# A nanobody against an archaeal arsenate reductase

The target was the archaeal arsenate reductase ArsC: MKLYHNPRCSKSRQTLDLVNNESPEIVLYLKNPLSKQQIKDLITRLKDPISELIRWGDKEAPNKPEHIDSGVIIDILVENPKLMQRPILDNGKVAIICRPPEKSLDLF

The starting binder was a nanobody (VHH): QVQLQESGGGLVQPGGSLRLSCAASGSISSNDYMGWYRQAPGKQREPVAISGSGGKTKYAEPVKGRFTISRDNAQNKVYLQMNSLKPEDTAVYYCWLYDRSRRVESWGQGTQVTVSS

The site centred on target residues Pro100 to Phe108, a largely helical stretch mixing charged and nonpolar side chains, and took in Leu18, Asn21 and Glu52 nearby. The nanobody met it with all three CDR loops and part of its framework. Numbering runs sequentially along each chain, without an antibody scheme.

All structures and effects on binding described here came from computation, not from measurement. Each mutant was built on the best design so far and compared with it, and its swaps were carried forward only where stated.

## CDR1 and CDR3 around the target's Pro100

Swapping the binder's tyrosine 98 to phenylalanine gave a mutant predicted to bind about as well as the starting design. Tyr98, in CDR3, rested against the target's Pro100, and phenylalanine did the same. Aromatic faces pair well with proline rings, and the hydroxyl apparently added little.

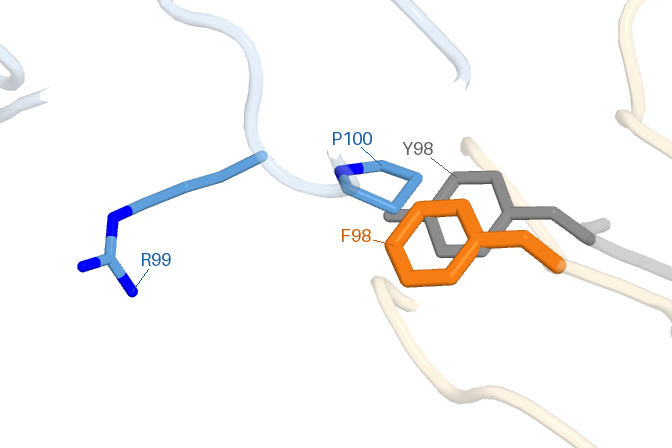
Tyrosine 98 to phenylalanine beside target Arg99 and Pro100, with the old side chain gray, the new one orange and target residues blue. Dashes in these pictures mark polar contacts in a single prediction; the description keeps to bonds found in a majority of the models.

In the mutant combining tyrosine 33 to tryptophan with lysine 58 to phenylalanine, predicted recognition of the target was poorer. Tyr33, in CDR1, had lain against the target's Pro100 and Lys103 and hydrogen-bonded to Asp106. Lys58, in CDR2, had touched the target's Leu18 and hydrogen-bonded to its backbone and to Asn21. The mutant could not be placed reliably. Phenylalanine cannot supply those bonds and tryptophan is bulkier than tyrosine, so either swap could have been responsible.

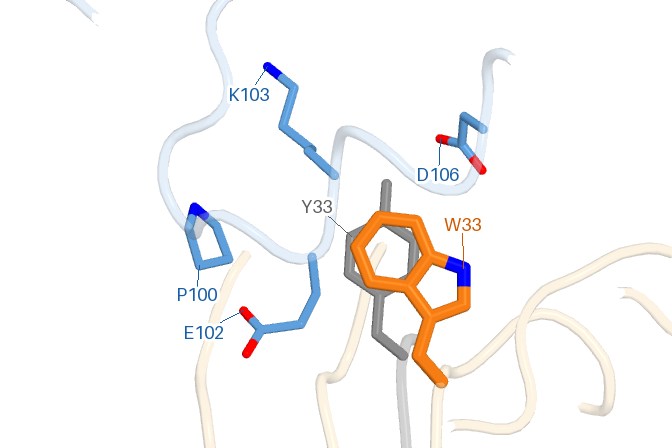
Tyrosine 33 to tryptophan, with target Pro100, Glu102, Lys103 and Asp106.

Tyrosine 33 to asparagine, together with tyrosine 98 to tryptophan, was expected to leave the binder much less able to bind. Both original rings had touched the target's Pro100, and no dependable arrangement emerged without them. Asparagine offers little nonpolar surface, while tryptophan may have been too large, but their effects could not be separated.

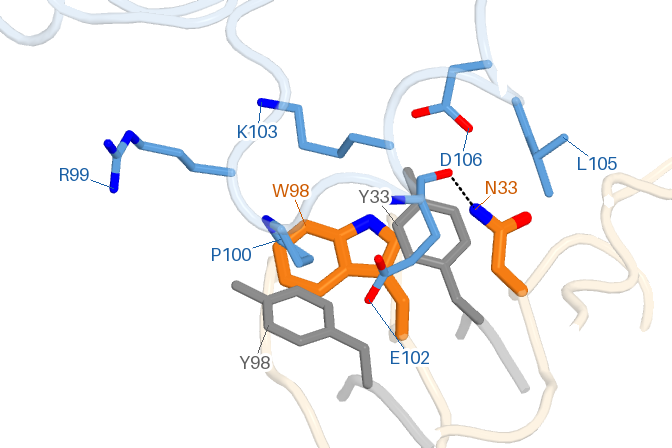
Tyrosine 33 to asparagine and tyrosine 98 to tryptophan, with target Arg99, Pro100, Glu102, Lys103 and Asp106.

With tyrosine 98 changed to methionine, the binder's modelled hold loosened greatly. Its position on the target became uncertain. Since phenylalanine had been tolerated, the target's Pro100 seemed to need a flat ring, which a flexible nonpolar chain could not imitate.

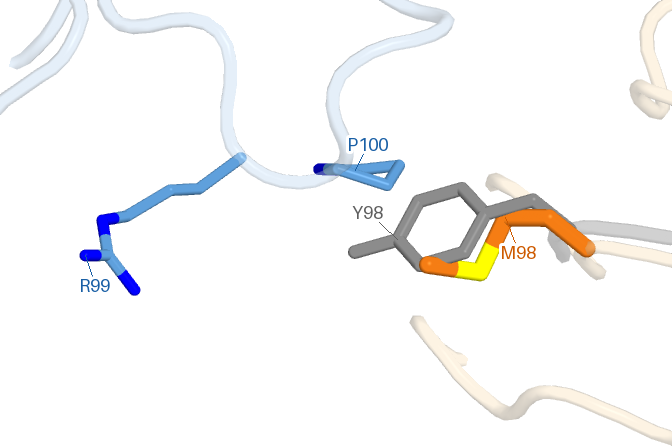
Tyrosine 98 to methionine, with target Arg99 and Pro100.

The next swap was tyrosine 33 to leucine, and its computed effect was a tighter hold. Leucine gave up the contact with the target's Pro100 and the hydrogen bond to Asp106, settling against Glu102 and Lys103. Charged residues like these have hydrocarbon stems, which probably gave leucine a suitable surface. The hydrogen bond was evidently dispensable in this setting, and the mutant became the best design so far.

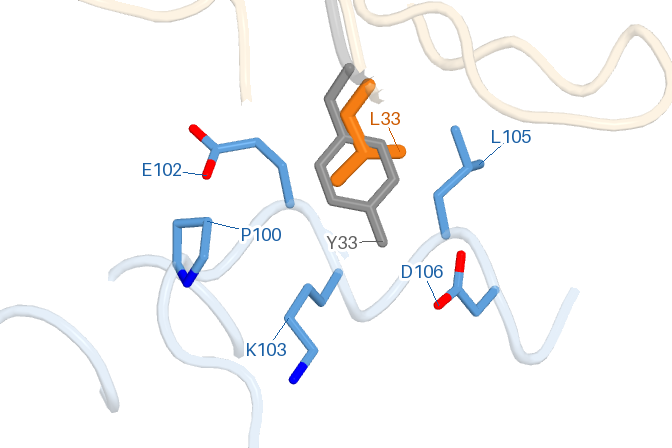
Tyrosine 33 to leucine, with target Pro100, Glu102, Lys103 and Asp106.

## CDR2 and CDR3 across the site

The mutant carrying lysine 58 to tyrosine and arginine 103 to tyrosine was predicted to be a far worse binder than the best design so far. It gave no trustworthy complex. Lys58 had bonded to the target's Leu18 backbone and Asn21, while the binder's Arg103, in CDR3, had formed a salt bridge with the target's Glu52. Removing both positive charges plausibly disturbed separate anchoring points, though neither swap could be blamed individually.

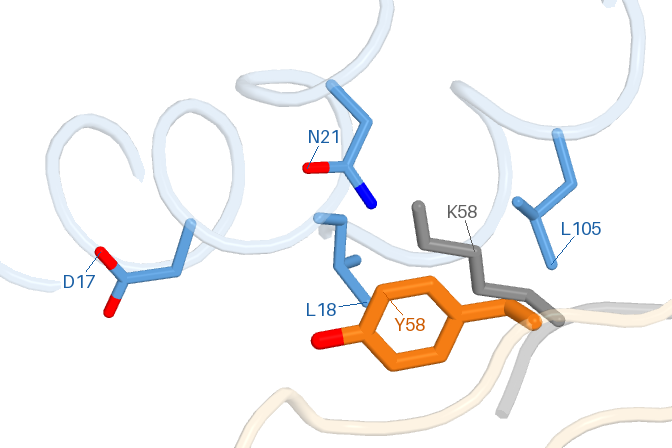
Lysine 58 to tyrosine, with target Asp17, Leu18, Asn21 and Leu105.

In the tryptophan 96 to methionine mutant, predicted recognition was far better. Trp96, at the base of CDR3, had touched the target's Glu102, whereas methionine reached both Glu102 and Pro100. The framework gained contacts too: binder Tyr37 leaned on target Glu102, binder Gln44 hydrogen-bonded to target Arg13, and the backbone of binder Arg45 bonded to target Gln14.

Meanwhile, binder Lys56 lost its contact with target Leu105 and its bond to the Asp106 backbone, and binder Lys58 lost its bond to the target's Leu18 backbone. Such scattered changes suggested that the slimmer side chain let the whole nanobody reseat. This mutant, with Leu33 and Met96, became the best design so far.

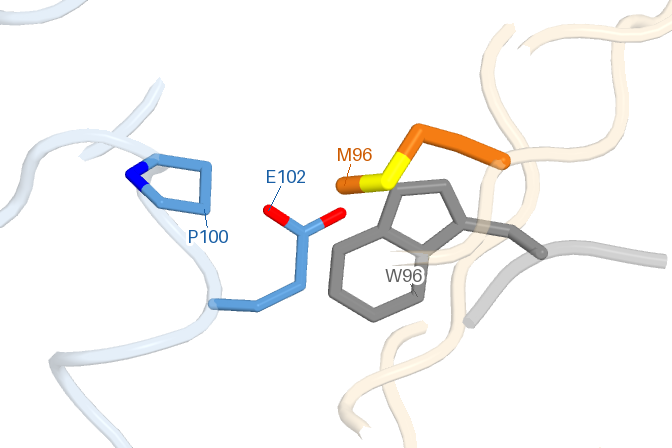
Tryptophan 96 to methionine, with target Pro100 and Glu102.

Changing the binder's glutamate 105 to proline was expected to leave it far less able to bind. In the best design so far, this CDR3 glutamate formed a salt bridge with the target's Lys11, and the mutant had no well-defined placement. Proline removes the charge and also constrains the backbone, and either could explain the loss.

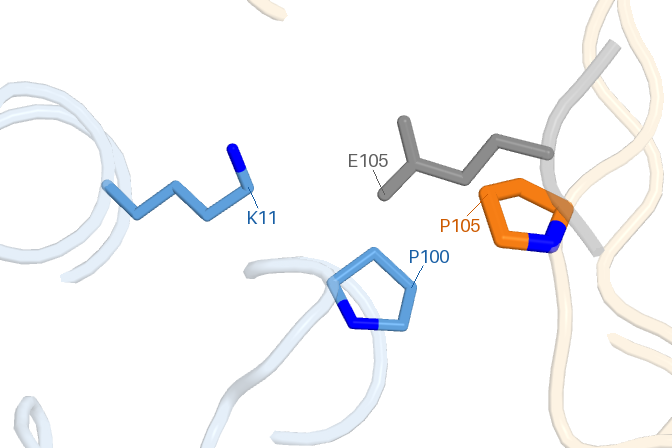
Glutamate 105 to proline, with target Lys11 and Pro100.

With lysine 56 swapped to arginine, the modelled hold stayed about the same. This CDR2 lysine had touched the target's Phe108 and hydrogen-bonded to its backbone. Arginine bonded to the backbone of target Leu105 instead. Either long, positive side chain apparently could find a backbone partner here, and Lys56 was retained.

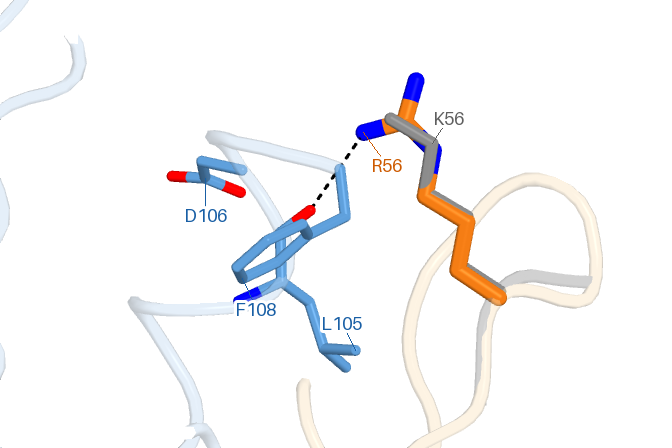
Lysine 56 to arginine, with target Leu105, Asp106 and Phe108.

The next swap was threonine 57 to phenylalanine, and its computed effect was a looser hold. Both residues only grazed the target's Leu105, so the ring added no useful contact from this CDR2 position. Elsewhere, binder Leu33, Ile50 and Met96 lost their contacts with target Lys103, Leu105 and Pro100, respectively, and the binder's Arg103 came close to the like-charged target Lys103. Binder Lys58 gained a bond to target Asn21 and binder Glu105 met target Pro100, but this apparently did not compensate.

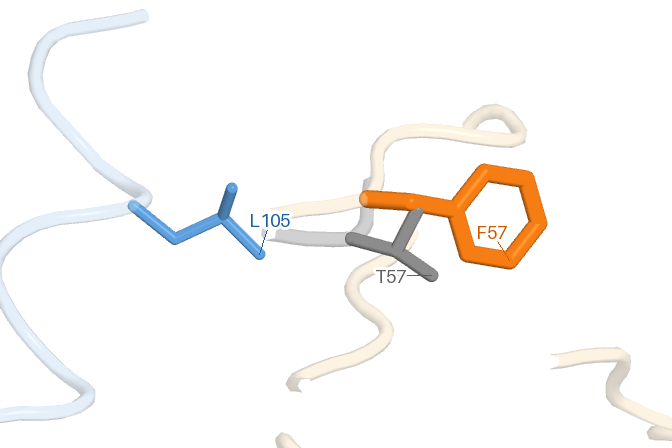
Threonine 57 to phenylalanine, with target Leu105.

The tyrosine 98 to arginine mutant was predicted to be a much worse binder than the best design so far. No reliable geometry replaced the ring's contact with the target's Pro100. As with methionine, a long flexible chain seemed a poor substitute, and a positive charge near the target's Arg99 may have added to the cost.

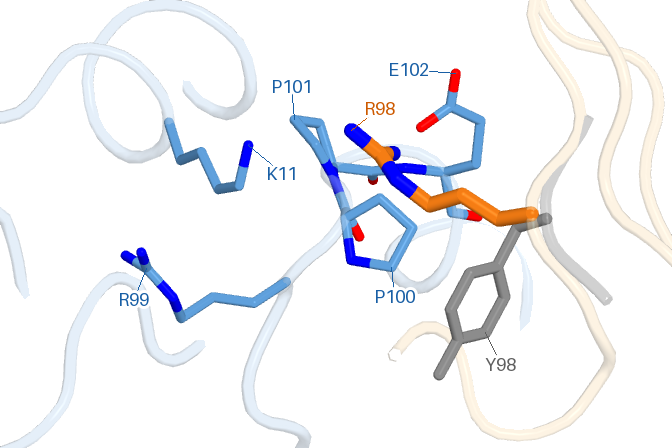
Tyrosine 98 to arginine, laid onto the earlier design's pose, with target Lys11, Arg99, Pro100, Pro101 and Glu102.

## Around the target's Leu18 and Leu105

In the mutant pairing leucine 33 to tyrosine with lysine 58 to arginine, predicted recognition was better. The restored tyrosine kept leucine's contacts with the target's Glu102 and Lys103 and recovered the hydrogen bond to Asp106. Lys58 had by then been lying against the target's Val19, Leu105 and Phe108, with a salt bridge to Glu22. Arginine kept that bridge and the Phe108 contact, left Val19 and Leu105, leaned on Glu22, and hydrogen-bonded to Asn21 and the Leu18 backbone.

Arginine's broad guanidinium group can serve several partners at once, which may have helped, although the credit belonged to the pair of swaps. Binder Met96 lost its contact with target Pro100. This mutant, with Tyr33, Arg58 and Met96, became the best design so far.

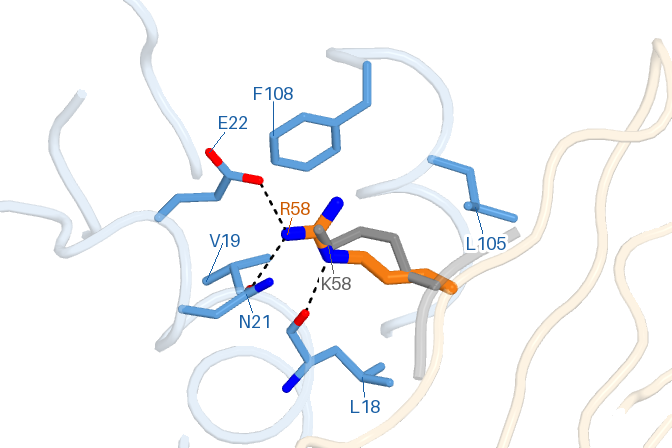
Lysine 58 to arginine, with target Leu18, Val19, Asn21, Glu22, Leu105 and Phe108.

Serine 51 to lysine, combined with glycine 52 to methionine, was expected to leave the binder far less able to bind. Both CDR2 residues had only brushed the target's Leu105. Methionine did no more, and lysine found no lasting partner. Binder Tyr33 moved from target Lys103 to Leu105, and binder Tyr98 picked up target Glu102 and Lys103. Binder Tyr37 stopped leaning on target Glu102, and binder Arg58 lost its bond to the target's Leu18 backbone. The added bulk seemed to disturb neighbouring contacts without earning its own.

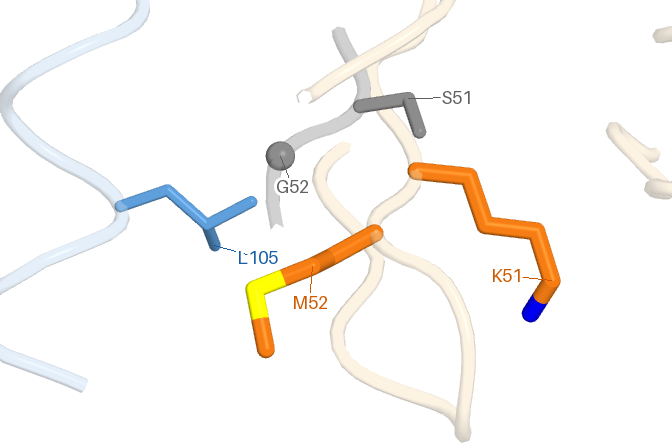
Serine 51 to lysine and glycine 52 to methionine, with target Leu105.

With tyrosine 33 changed to glutamine and serine 51 to methionine, the modelled hold loosened sharply. The binder could not be positioned with confidence. Glutamine lacks the ring that had covered the target's Glu102 and Lys103, and methionine enlarged a residue that had scarcely reached target Leu105. Either might have mattered.

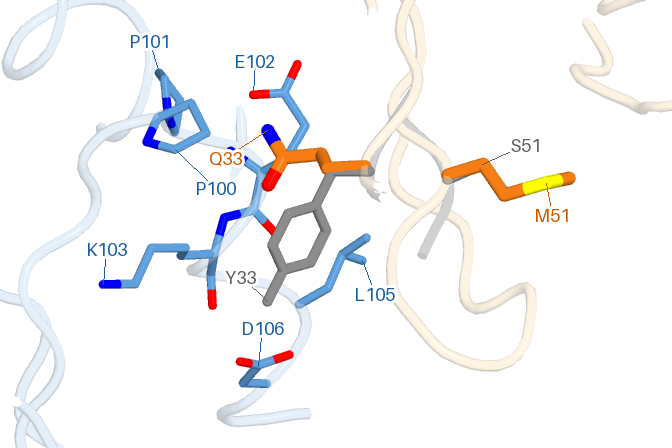
Tyrosine 33 to glutamine and serine 51 to methionine, laid onto the earlier design's pose, with target Pro100, Glu102, Lys103, Leu105 and Asp106.

The next swap was glycine 52 to valine, and its computed effect was a far looser hold. Valine, like glycine, only skimmed the target's Leu105, so the contacts did not explain the result. CDR2 may need glycine's small size or backbone freedom here, which would also fit the earlier mutant containing Met52.

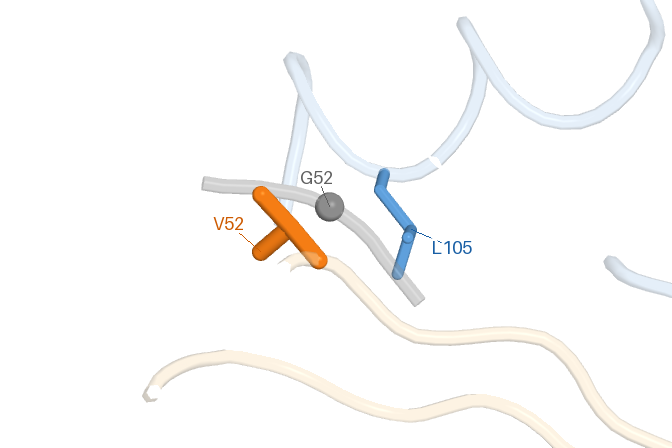
Glycine 52 to valine, with target Leu105.

The mutant with isoleucine 50 to tyrosine and arginine 103 to asparagine was predicted to be a far worse binder than the best design so far. Its placement was uncertain. Ile50, in CDR2, had nestled among the target's Leu18, Glu102 and Leu105, where a tyrosine might not fit. Asparagine, short and neutral, could not reproduce the salt bridge to target Glu52. The two possible costs were not distinguished.

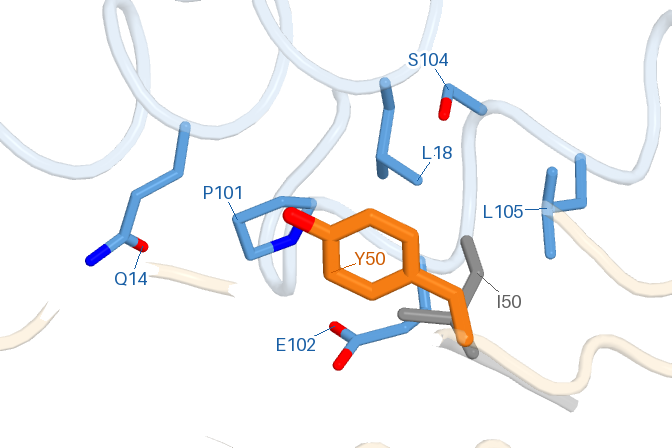
Isoleucine 50 to tyrosine, with target Gln14, Leu18, Glu102 and Leu105.

## CDR3 and its charged neighbours

In the mutant combining tyrosine 98 to leucine with arginine 103 to histidine, predicted recognition was far poorer. Leucine still touched the target's Pro100 and also reached Glu102, but histidine made no stable contact in place of the salt bridge to target Glu52. The binder's Glu105 lost its own bridge to target Lys11 and moved against Pro100, close to the like-charged target Glu102. Poorer charge pairing, the missing ring or both could have been responsible.

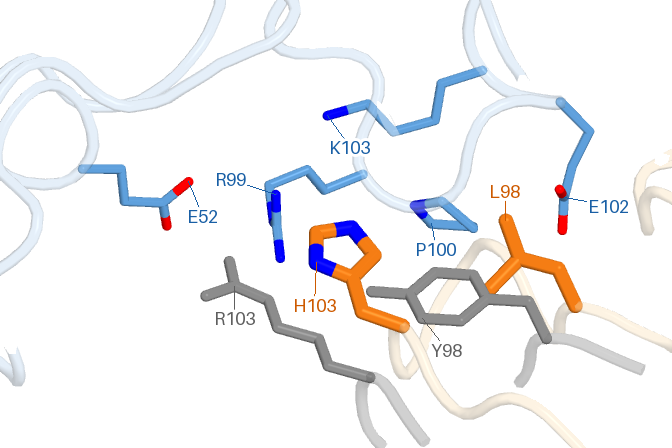
Tyrosine 98 to leucine and arginine 103 to histidine, with target Glu52, Arg99, Pro100, Glu102 and Lys103.

## The interface as a whole

The best design overall was: QVQLQESGGGLVQPGGSLRLSCAASGSISSNDYMGWYRQAPGKQREPVAISGSGGKTRYAEPVKGRFTISRDNAQNKVYLQMNSLKPEDTAVYYCMLYDRSRRVESWGQGTQVTVSS

It differed from the start by lysine 58 to arginine and tryptophan 96 to methionine, since position 33 had returned to tyrosine. It was predicted to bind far better than the starting nanobody, with a confidently modelled interface.

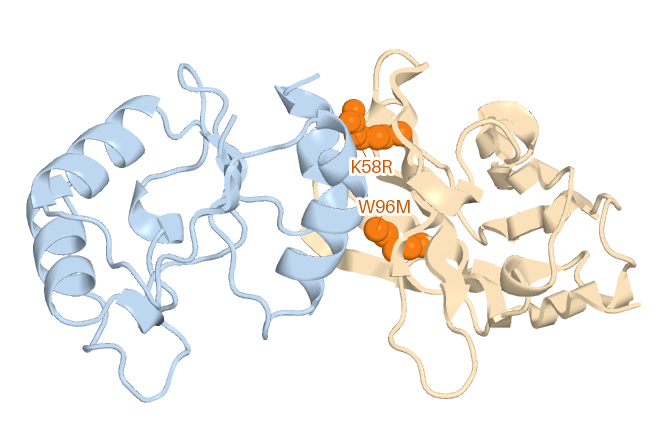
The final complex, with the target pale blue, the binder pale orange and side chains that differ from the start as orange spheres.

The predictions favored close packing around the target's Pro100, Glu102 and Lys103. That meant tyrosine or phenylalanine at binder position 98, methionine in preference to tryptophan at 96, and leucine or tyrosine at 33. Binder Ile50 joined this patch to target Leu18 and Leu105, while framework residues Tyr37, Gln44, Arg45 and Pro47 extended the interface from target Glu102 to Arg13, Gln14 and Asp17.

Around this centre, the favored designs kept long charged side chains. Binder Arg58 engaged target Leu18, Asn21 and Glu22, and either lysine or arginine at 56 reached the target's backbone. Binder Arg100, Arg103 and Glu105 paired with target Asp106, Glu52 and Lys11, respectively, although Arg100 was never varied and Arg103 never alone.

The predictions argued against methionine or arginine at binder position 98, proline at 105, phenylalanine at 57 and replacing Gly52. Less certainly, because the evidence came from paired swaps, they disfavored aromatic rings at 50 and 58, amide side chains or tryptophan at 33, extra bulk at 51 and giving up the positive charge at 103.